The surface we are looking at belongs to a NERD domain-containing protein from an unclassified Nocardioides. The patch our binder covers spans strands, a short helix and neighbouring loops, and it mixes exposed hydrophobic side chains with acidic ones.

Here is the target, possibly one domain of a larger protein: MQPLLSKGWVALHDVAWPGRPRASIDHVVFGPGGVFVIRRVGWSGRVDVQDGLLRQNGRTRDKVIGDAAEAARAVAEAMGGVEATAVVCVERDEPIEAWADDVLVCSPSKLVALLASLPETMDEATVARHEHRSPTTLPPSAVPRSMRSGRWWSR

And here is the starting design, a helical minibinder of 88 residues: PTLVEQGVAAVKASPDEATFRELAKVLSELPTDKEVGRFLLEVLKRAELSSEEGFDALRRGLSTMPGSKGVKALAVAKQQRRRVRRAR

Modelled complex:
Amino acid sequence: MQPLLSKGWVALHDVAWPGRPRASIDHVVFGPGGVFVIRRVGWSGRVDVQDGLLRQNGRTRDKVIGDAAEAARAVAEAMGGVEATAVVCVERDEPIEAWADDVLVCSPSKLVALLASLPETMDEATVARHEHRSPTTLPPSAVPRSMRSGRWWSR
Amino acid sequence: PTLVEQGVAAVKASPDEATFRELAKVLSELPTDKEVGRFLLEVLKRAELSSEEGFDALRRGLSTMPGSKGVKALAVAKQQRRRVRRAR
């Protein structure tokens, strides 16, 4: 995400899940191209998206997709009703980029490229306001990671 | 008329899957993903696309686009759809 910070993007890490204080969100990233709510997965094996379904080694990962969408809705509400996009970021070098329903599934380099090329839909004043409000609206998680019910976030 | 003006007129006249498949062909031939995003956003805003049926048709038409241009076009369409919903 470093290249995006110089282009007016803000990244929040280890964010308390709004309304679920014992759960967390890996990243919330917002800037000129909008608001993105990111879950990272470090899955081994083959990962693809076929017919809108995210699969790992042939197994559909519907719950990961559903949870990511729910997190994005929670963040959108916490930020005052913004438009937020759910992302499942598969941590590997292989280029992955596809939509599973309304959830973007991508590798890190593809995510960075997408965000860098989006047309501007959120002005600097709006980005600054969300950043200023973020300690209140999207606080960092207060629960140590080892004590959270976030096991589904590691899958 | 420019390609953008042609796209705007087509979408205003018929916000349906056939129109959006033709738009997808035009978008696929643009040189960069950034131009794909800018072109599409301008067309959607100027055509004032606002119906759920229209956005469903848009999604289906843009889903014919391969590669990163397709992913980008769908990103722009989804963001615009949410923006239109919020403004209502």

Every structure and outcome I describe is a computational prediction, not a measurement. The binder docks mainly through its fifth helix, with help from its third. Each mutant is made from the best design so far, which I call the baseline, and replacements are always in the binder.

## Mutant 1: positions 67 and 82

Gly67→Ala/Arg82→Met is likely a major setback. In a binder loop, Ala67 rests against the target's Glu97 and Leu114, where glycine only grazed Glu97. On the fifth helix, Arg82 lay against target Glu83 and hydrogen-bonded to Thr85, whereas methionine finds no lasting partner. The binder also docks differently. Losing that polar anchor may be responsible, but we cannot separate the two replacements.

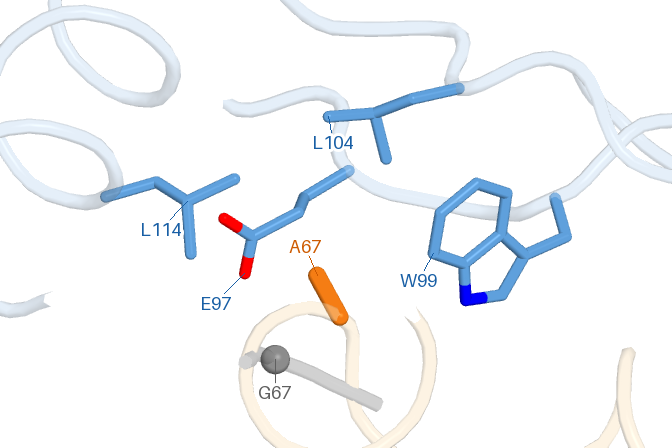
Gly67→Ala near Glu97 and Leu114, with the old binder laid onto the new pose, the old side chain gray, the new one orange and target residues blue. Only one of the repeated predictions is pictured each time, with dashes for its possible hydrogen bonds; some don't hold up in repeat predictions, and the text doesn't count them.

## Mutant 2: position 38

If we make Arg38→Ala, binding is likely to be better. Both side chains, on the third helix, only brush the target's Pro119. The gains come elsewhere: binder Lys72 now hydrogen-bonds to the backbone of target Leu114, and binder Gln79 to target Glu83. Perhaps removing a long, charged side chain lets the helices settle. This becomes our baseline.

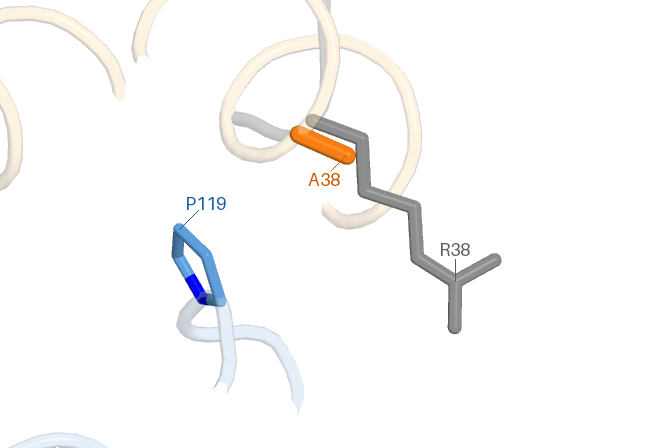
Arg38→Ala beside the target's Pro119.

## Mutant 3: position 72

The binder bearing Lys72→Glu is predicted to engage the target far less tightly than the baseline does. From the fifth helix, lysine lay across the target's Leu114, Ser117 and Leu118, hydrogen-bonding to Ser117 and the Leu114 backbone. With glutamate, no reliable docking emerges. A shorter, negative side chain probably suits this greasy patch poorly, and it cannot donate those bonds. We keep lysine.

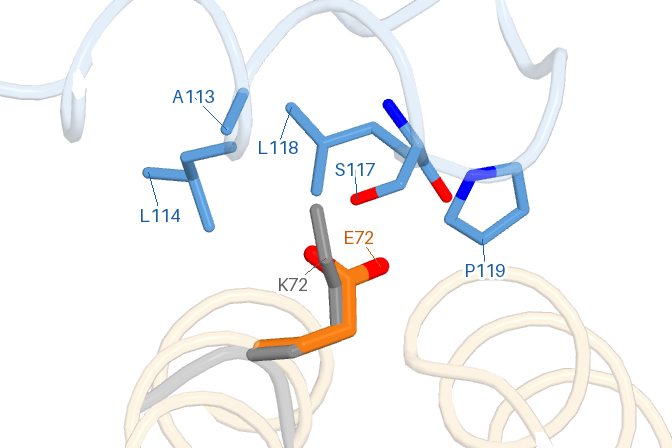
Lys72→Glu laid onto the earlier pose, near Leu114, Ser117 and Leu118.

## Mutant 4: positions 34 and 75

Relative to the baseline, Lys34→Asn/Ala75→Trp makes the modelled interaction much weaker. On the third helix, Asn34 gives up lysine's contact with target Ser117. On the fifth, alanine sat against target Trp99, but the new tryptophan lies on Leu118 and Pro119. Binder Val71 gains target Leu114, while binder Lys72 loses it and binder Leu41 leaves Pro119. That rearrangement suggests the ring is too bulky, though Asn34 may contribute. Neither is kept.

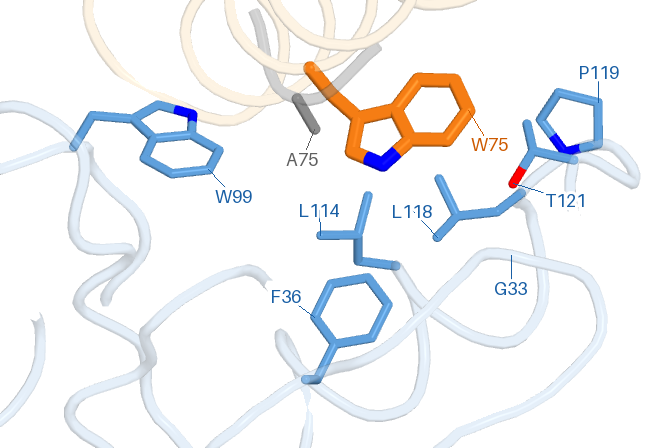
Ala75→Trp among Trp99, Leu114, Leu118 and Pro119.

## Mutant 5: position 38

We try Ala38→Ile, and the binder is now expected to bind less readily. Isoleucine hardly reaches target Pro119, just like alanine. Meanwhile, the binder's Lys34 leaves Ser117, its Ala75 leaves Trp99, and its Lys72 loses the bond to the Leu114 backbone. A side chain branched so near the backbone may nudge the helices out of place. Alanine stays.

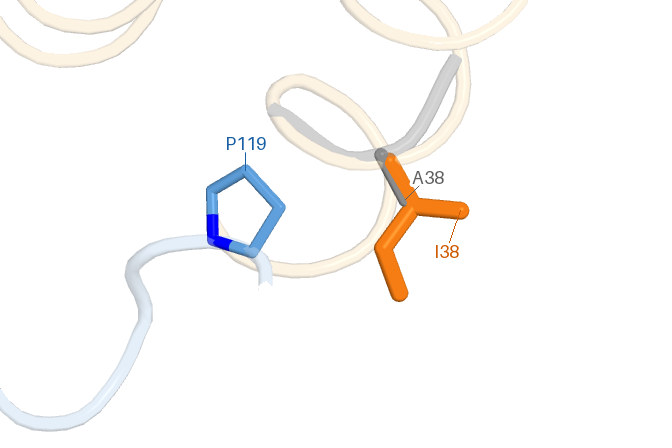
Ala38→Ile next to Pro119.

## Mutant 6: positions 33 and 68

Asp33→Ile/Ser68→Thr is likely a severe setback. Asp33, on the third helix, only skimmed target Ser117, while Ser68, at the start of the fifth, made a backbone hydrogen bond with target Glu97. The mutant has no convincing placement on the target. Threonine's extra methyl might crowd that close approach, but either replacement could be responsible, and we drop both.

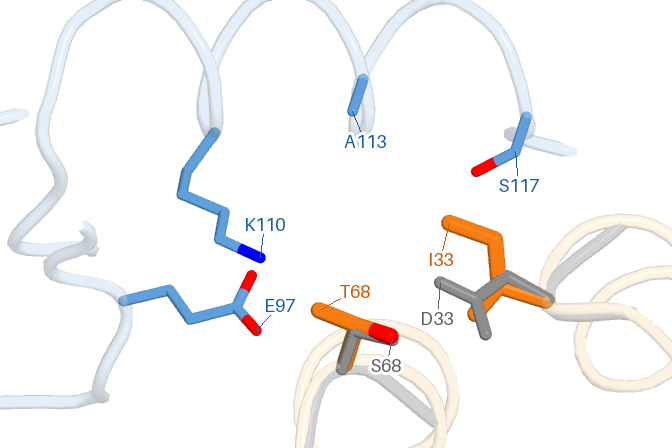
Asp33→Ile/Ser68→Thr laid onto the earlier pose, with Glu97 and Ser117.

## Mutant 7: position 68

If Ser68→Val is made alone, binding is likely to be much poorer. Serine's backbone bond with target Glu97 again gives way to an uncertain docking. Valine and threonine both branch at the beta carbon, so I infer that this spot tolerates branching badly, whether through crowding or by disturbing the start of the helix. Serine stays.

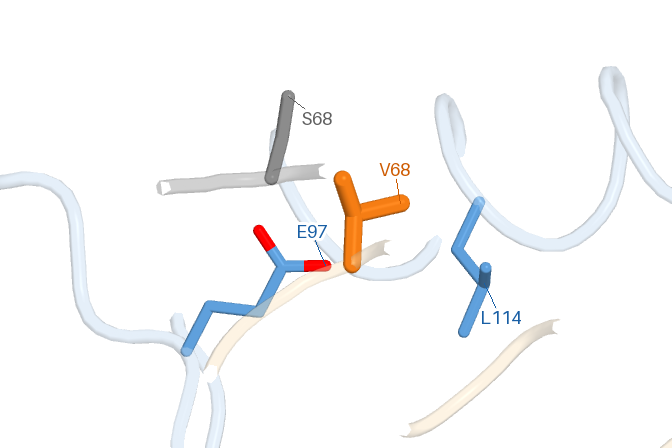
Ser68→Val near Glu97 and Leu114.

## Mutant 8: positions 59 and 72

The binder bearing Arg59→Glu/Lys72→Leu is predicted to engage the target more tightly than the baseline does. Leu72 covers the target's Leu114, Ser117 and Leu118 without lysine's hydrogen bonds, a natural fit for a mostly nonpolar patch. On the fourth helix, Arg59 had no steady partner, and Glu59 sits near the like charge of target Asp102, which hardly explains a gain. The binder also loses its Lys34 contact with Ser117 and its Ser68 bond with Glu97. We cannot apportion credit, and both replacements enter the baseline.

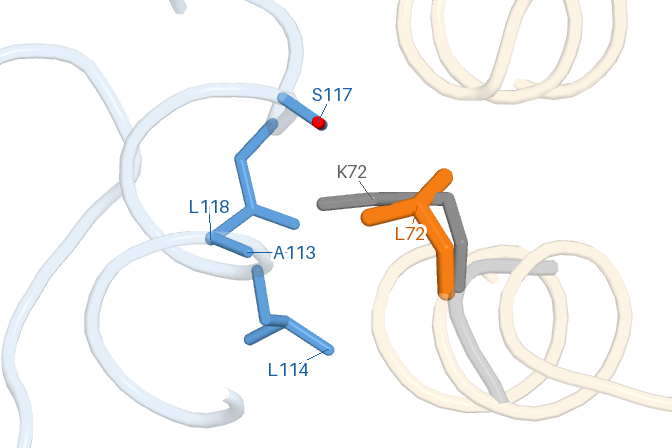
Lys72→Leu against Leu114, Ser117 and Leu118.

## Mutant 9: positions 67 and 86

Relative to this baseline, Gly67→Ala/Arg86→His makes the computed interaction neither stronger nor weaker. Near the end of the fifth helix, histidine does what arginine did, touching target Gly81 and hydrogen-bonding to its backbone. Ala67 leans on target Glu97, while binder Leu72 slips off Leu114. Since Ala67 is tolerated here, suspicion for our first result shifts toward Met82, although the background differs. The baseline stands.

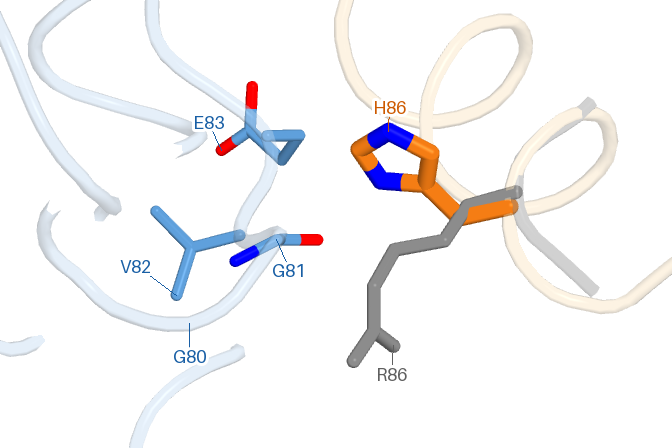
Arg86→His beside Gly81 and Glu83.

## Mutant 10: positions 38 and 71

With Ala38→Glu/Val71→Thr, we expect the binder to bind about as before. Glu38 reaches target Pro119 more fully than alanine. On the fifth helix, Val71 lay against the target's Glu97 and Trp99. Threonine trades the packing on Trp99 for a hydrogen bond to Glu97, while preserving the backbone bond with Trp99. These changes may cancel, and we adopt neither replacement.

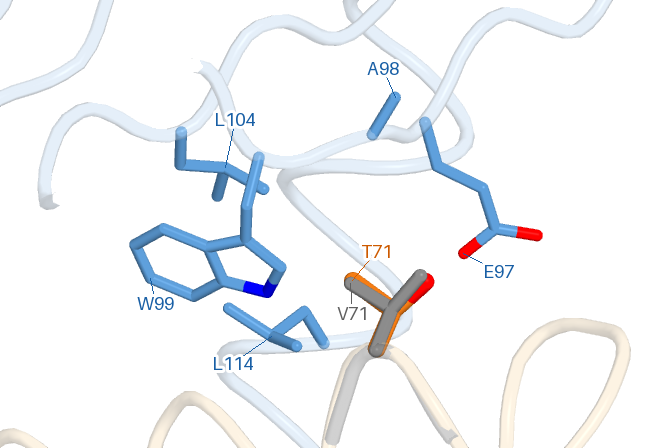
Val71→Thr beside Glu97 and Trp99.

## Mutant 11: positions 38 and 71

Ala38→Glu/Val71→Ile is likely a wash. Glu38 again meets target Pro119. Isoleucine retains valine's contacts, including the backbone bond with target Trp99, and extends to target Ala98. The added hydrophobic surface seems to buy little, so the baseline is unchanged.

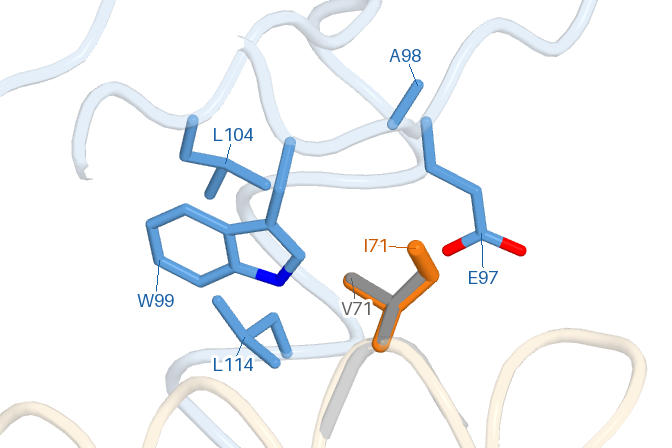
Val71→Ile along Glu97, Ala98 and Trp99.

## Mutant 12: positions 41 and 78

If we make Leu41→Glu/Lys78→Asp, binding is likely to be far poorer. Leu41, on the third helix, covered target Pro119. Lys78, on the fifth, lay against target Trp99, hydrogen-bonded to the Asp101 backbone and formed a salt bridge with Asp102. The mutant yields no trustworthy complex. One new acid replaces a hydrophobic contact and the other would face an acidic loop, so either could do the damage. Both are discarded.

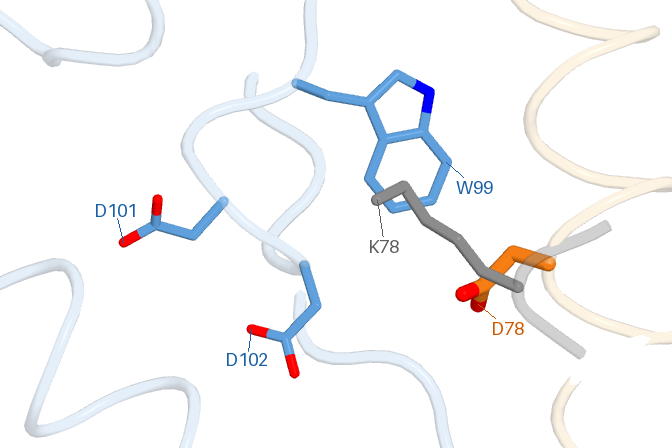
Lys78→Asp with Trp99, Asp101 and Asp102.

## Mutant 13: positions 38 and 71

The binder bearing Ala38→Tyr/Val71→Gln is predicted to engage the target about as tightly as the baseline does. Tyrosine rests on target Pro119 and hydrogen-bonds to the Glu120 backbone, so size alone seems no obstacle at 38. Glutamine stops packing against target Trp99 but keeps the backbone bond and the Glu97 contact. Target Leu114 passes from binder Leu72 to binder Ala75. That backbone bond may matter more than the side chain at 71. We retain the baseline.

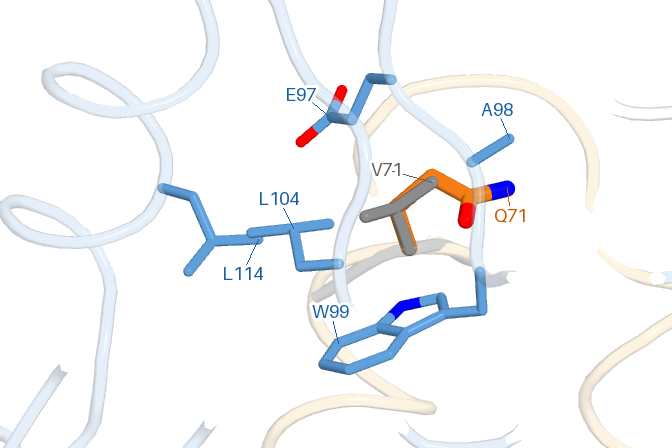
Val71→Gln beside Glu97 and Trp99.

## Mutant 14: position 72

Relative to the baseline, Leu72→Arg leaves the modelled interaction about equally strong. Arginine gives up packing against the target's Ser117 and Leu118, but it still touches Leu114, hydrogen-bonds to Ser117 and forms a salt bridge with Glu97. Polar bonds apparently compensate for lost packing, and the nearby Glu97 may help explain why glutamate fared badly here. Leucine stays.

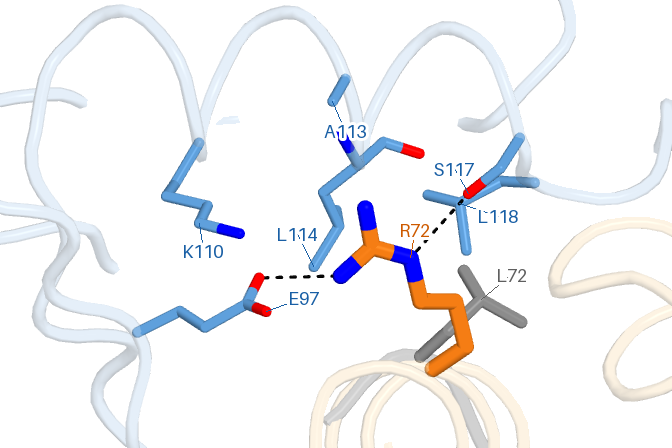
Leu72→Arg among Glu97, Leu114, Ser117 and Leu118.

## Mutant 15: positions 75 and 78

With Ala75→Val/Lys78→Ile, the binder is expected to bind less readily. Valine adds the target's Phe36, Leu114 and Leu118 to alanine's contact with Trp99. Isoleucine also touches Trp99, but forfeits lysine's bonds to target Asp101 and Asp102. Binder Val71 loses its backbone bond with Trp99, and binder Gln79 its bond with Glu83, although binder Glu59 no longer sits close to Asp102. Extra packing seems not to repay the polar losses, and neither replacement is kept.

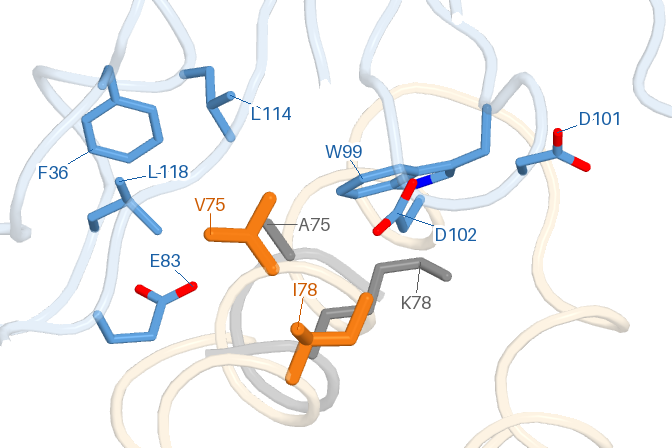
Ala75→Val/Lys78→Ile with Phe36, Trp99, Asp101, Asp102 and Leu114.

## What the target wants

Our best design is therefore the eighth mutant, carrying Arg38→Ala/Arg59→Glu/Lys72→Leu. It docks confidently in the model and is predicted to bind far better than the starting design.

Its sequence is: PTLVEQGVAAVKASPDEATFRELAKVLSELPTDKEVGAFLLEVLKRAELSSEEGFDALERGLSTMPGSKGVLALAVAKQQRRRVRRAR

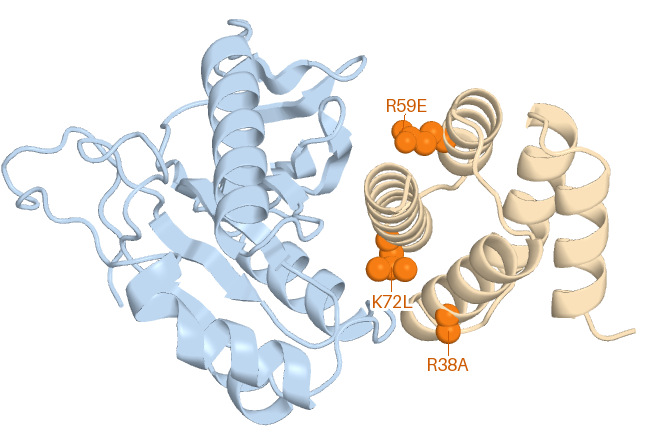
The final complex, with the target pale blue, the binder pale orange and the side chains that differ from the start as orange spheres.

The predictions favor a helix with a hydrophobic middle and positive charges facing the target's acids. Binder Val71, Leu74 and Ala75 gather around target Trp99, while binder Leu41 and Val76 cover Pro119. Position 71 accepts varied side chains, all retaining the backbone bond. Position 72 suits leucine or arginine against the target's Leu114 helix. Binder Lys78 pairs with target Asp102, binder Gln79, Arg82 and Arg83 surround Glu83, and arginine or histidine at 86 holds the Gly81 backbone.

At the edge, the predictions favor alanine at 38 over arginine or isoleucine, and they argue against branching at 68 and an acid at 72. More tentatively, since these replacements come only in pairs, they discourage enlarging Ala75, making Leu41 acidic, or removing the positive charge at 78 or 82.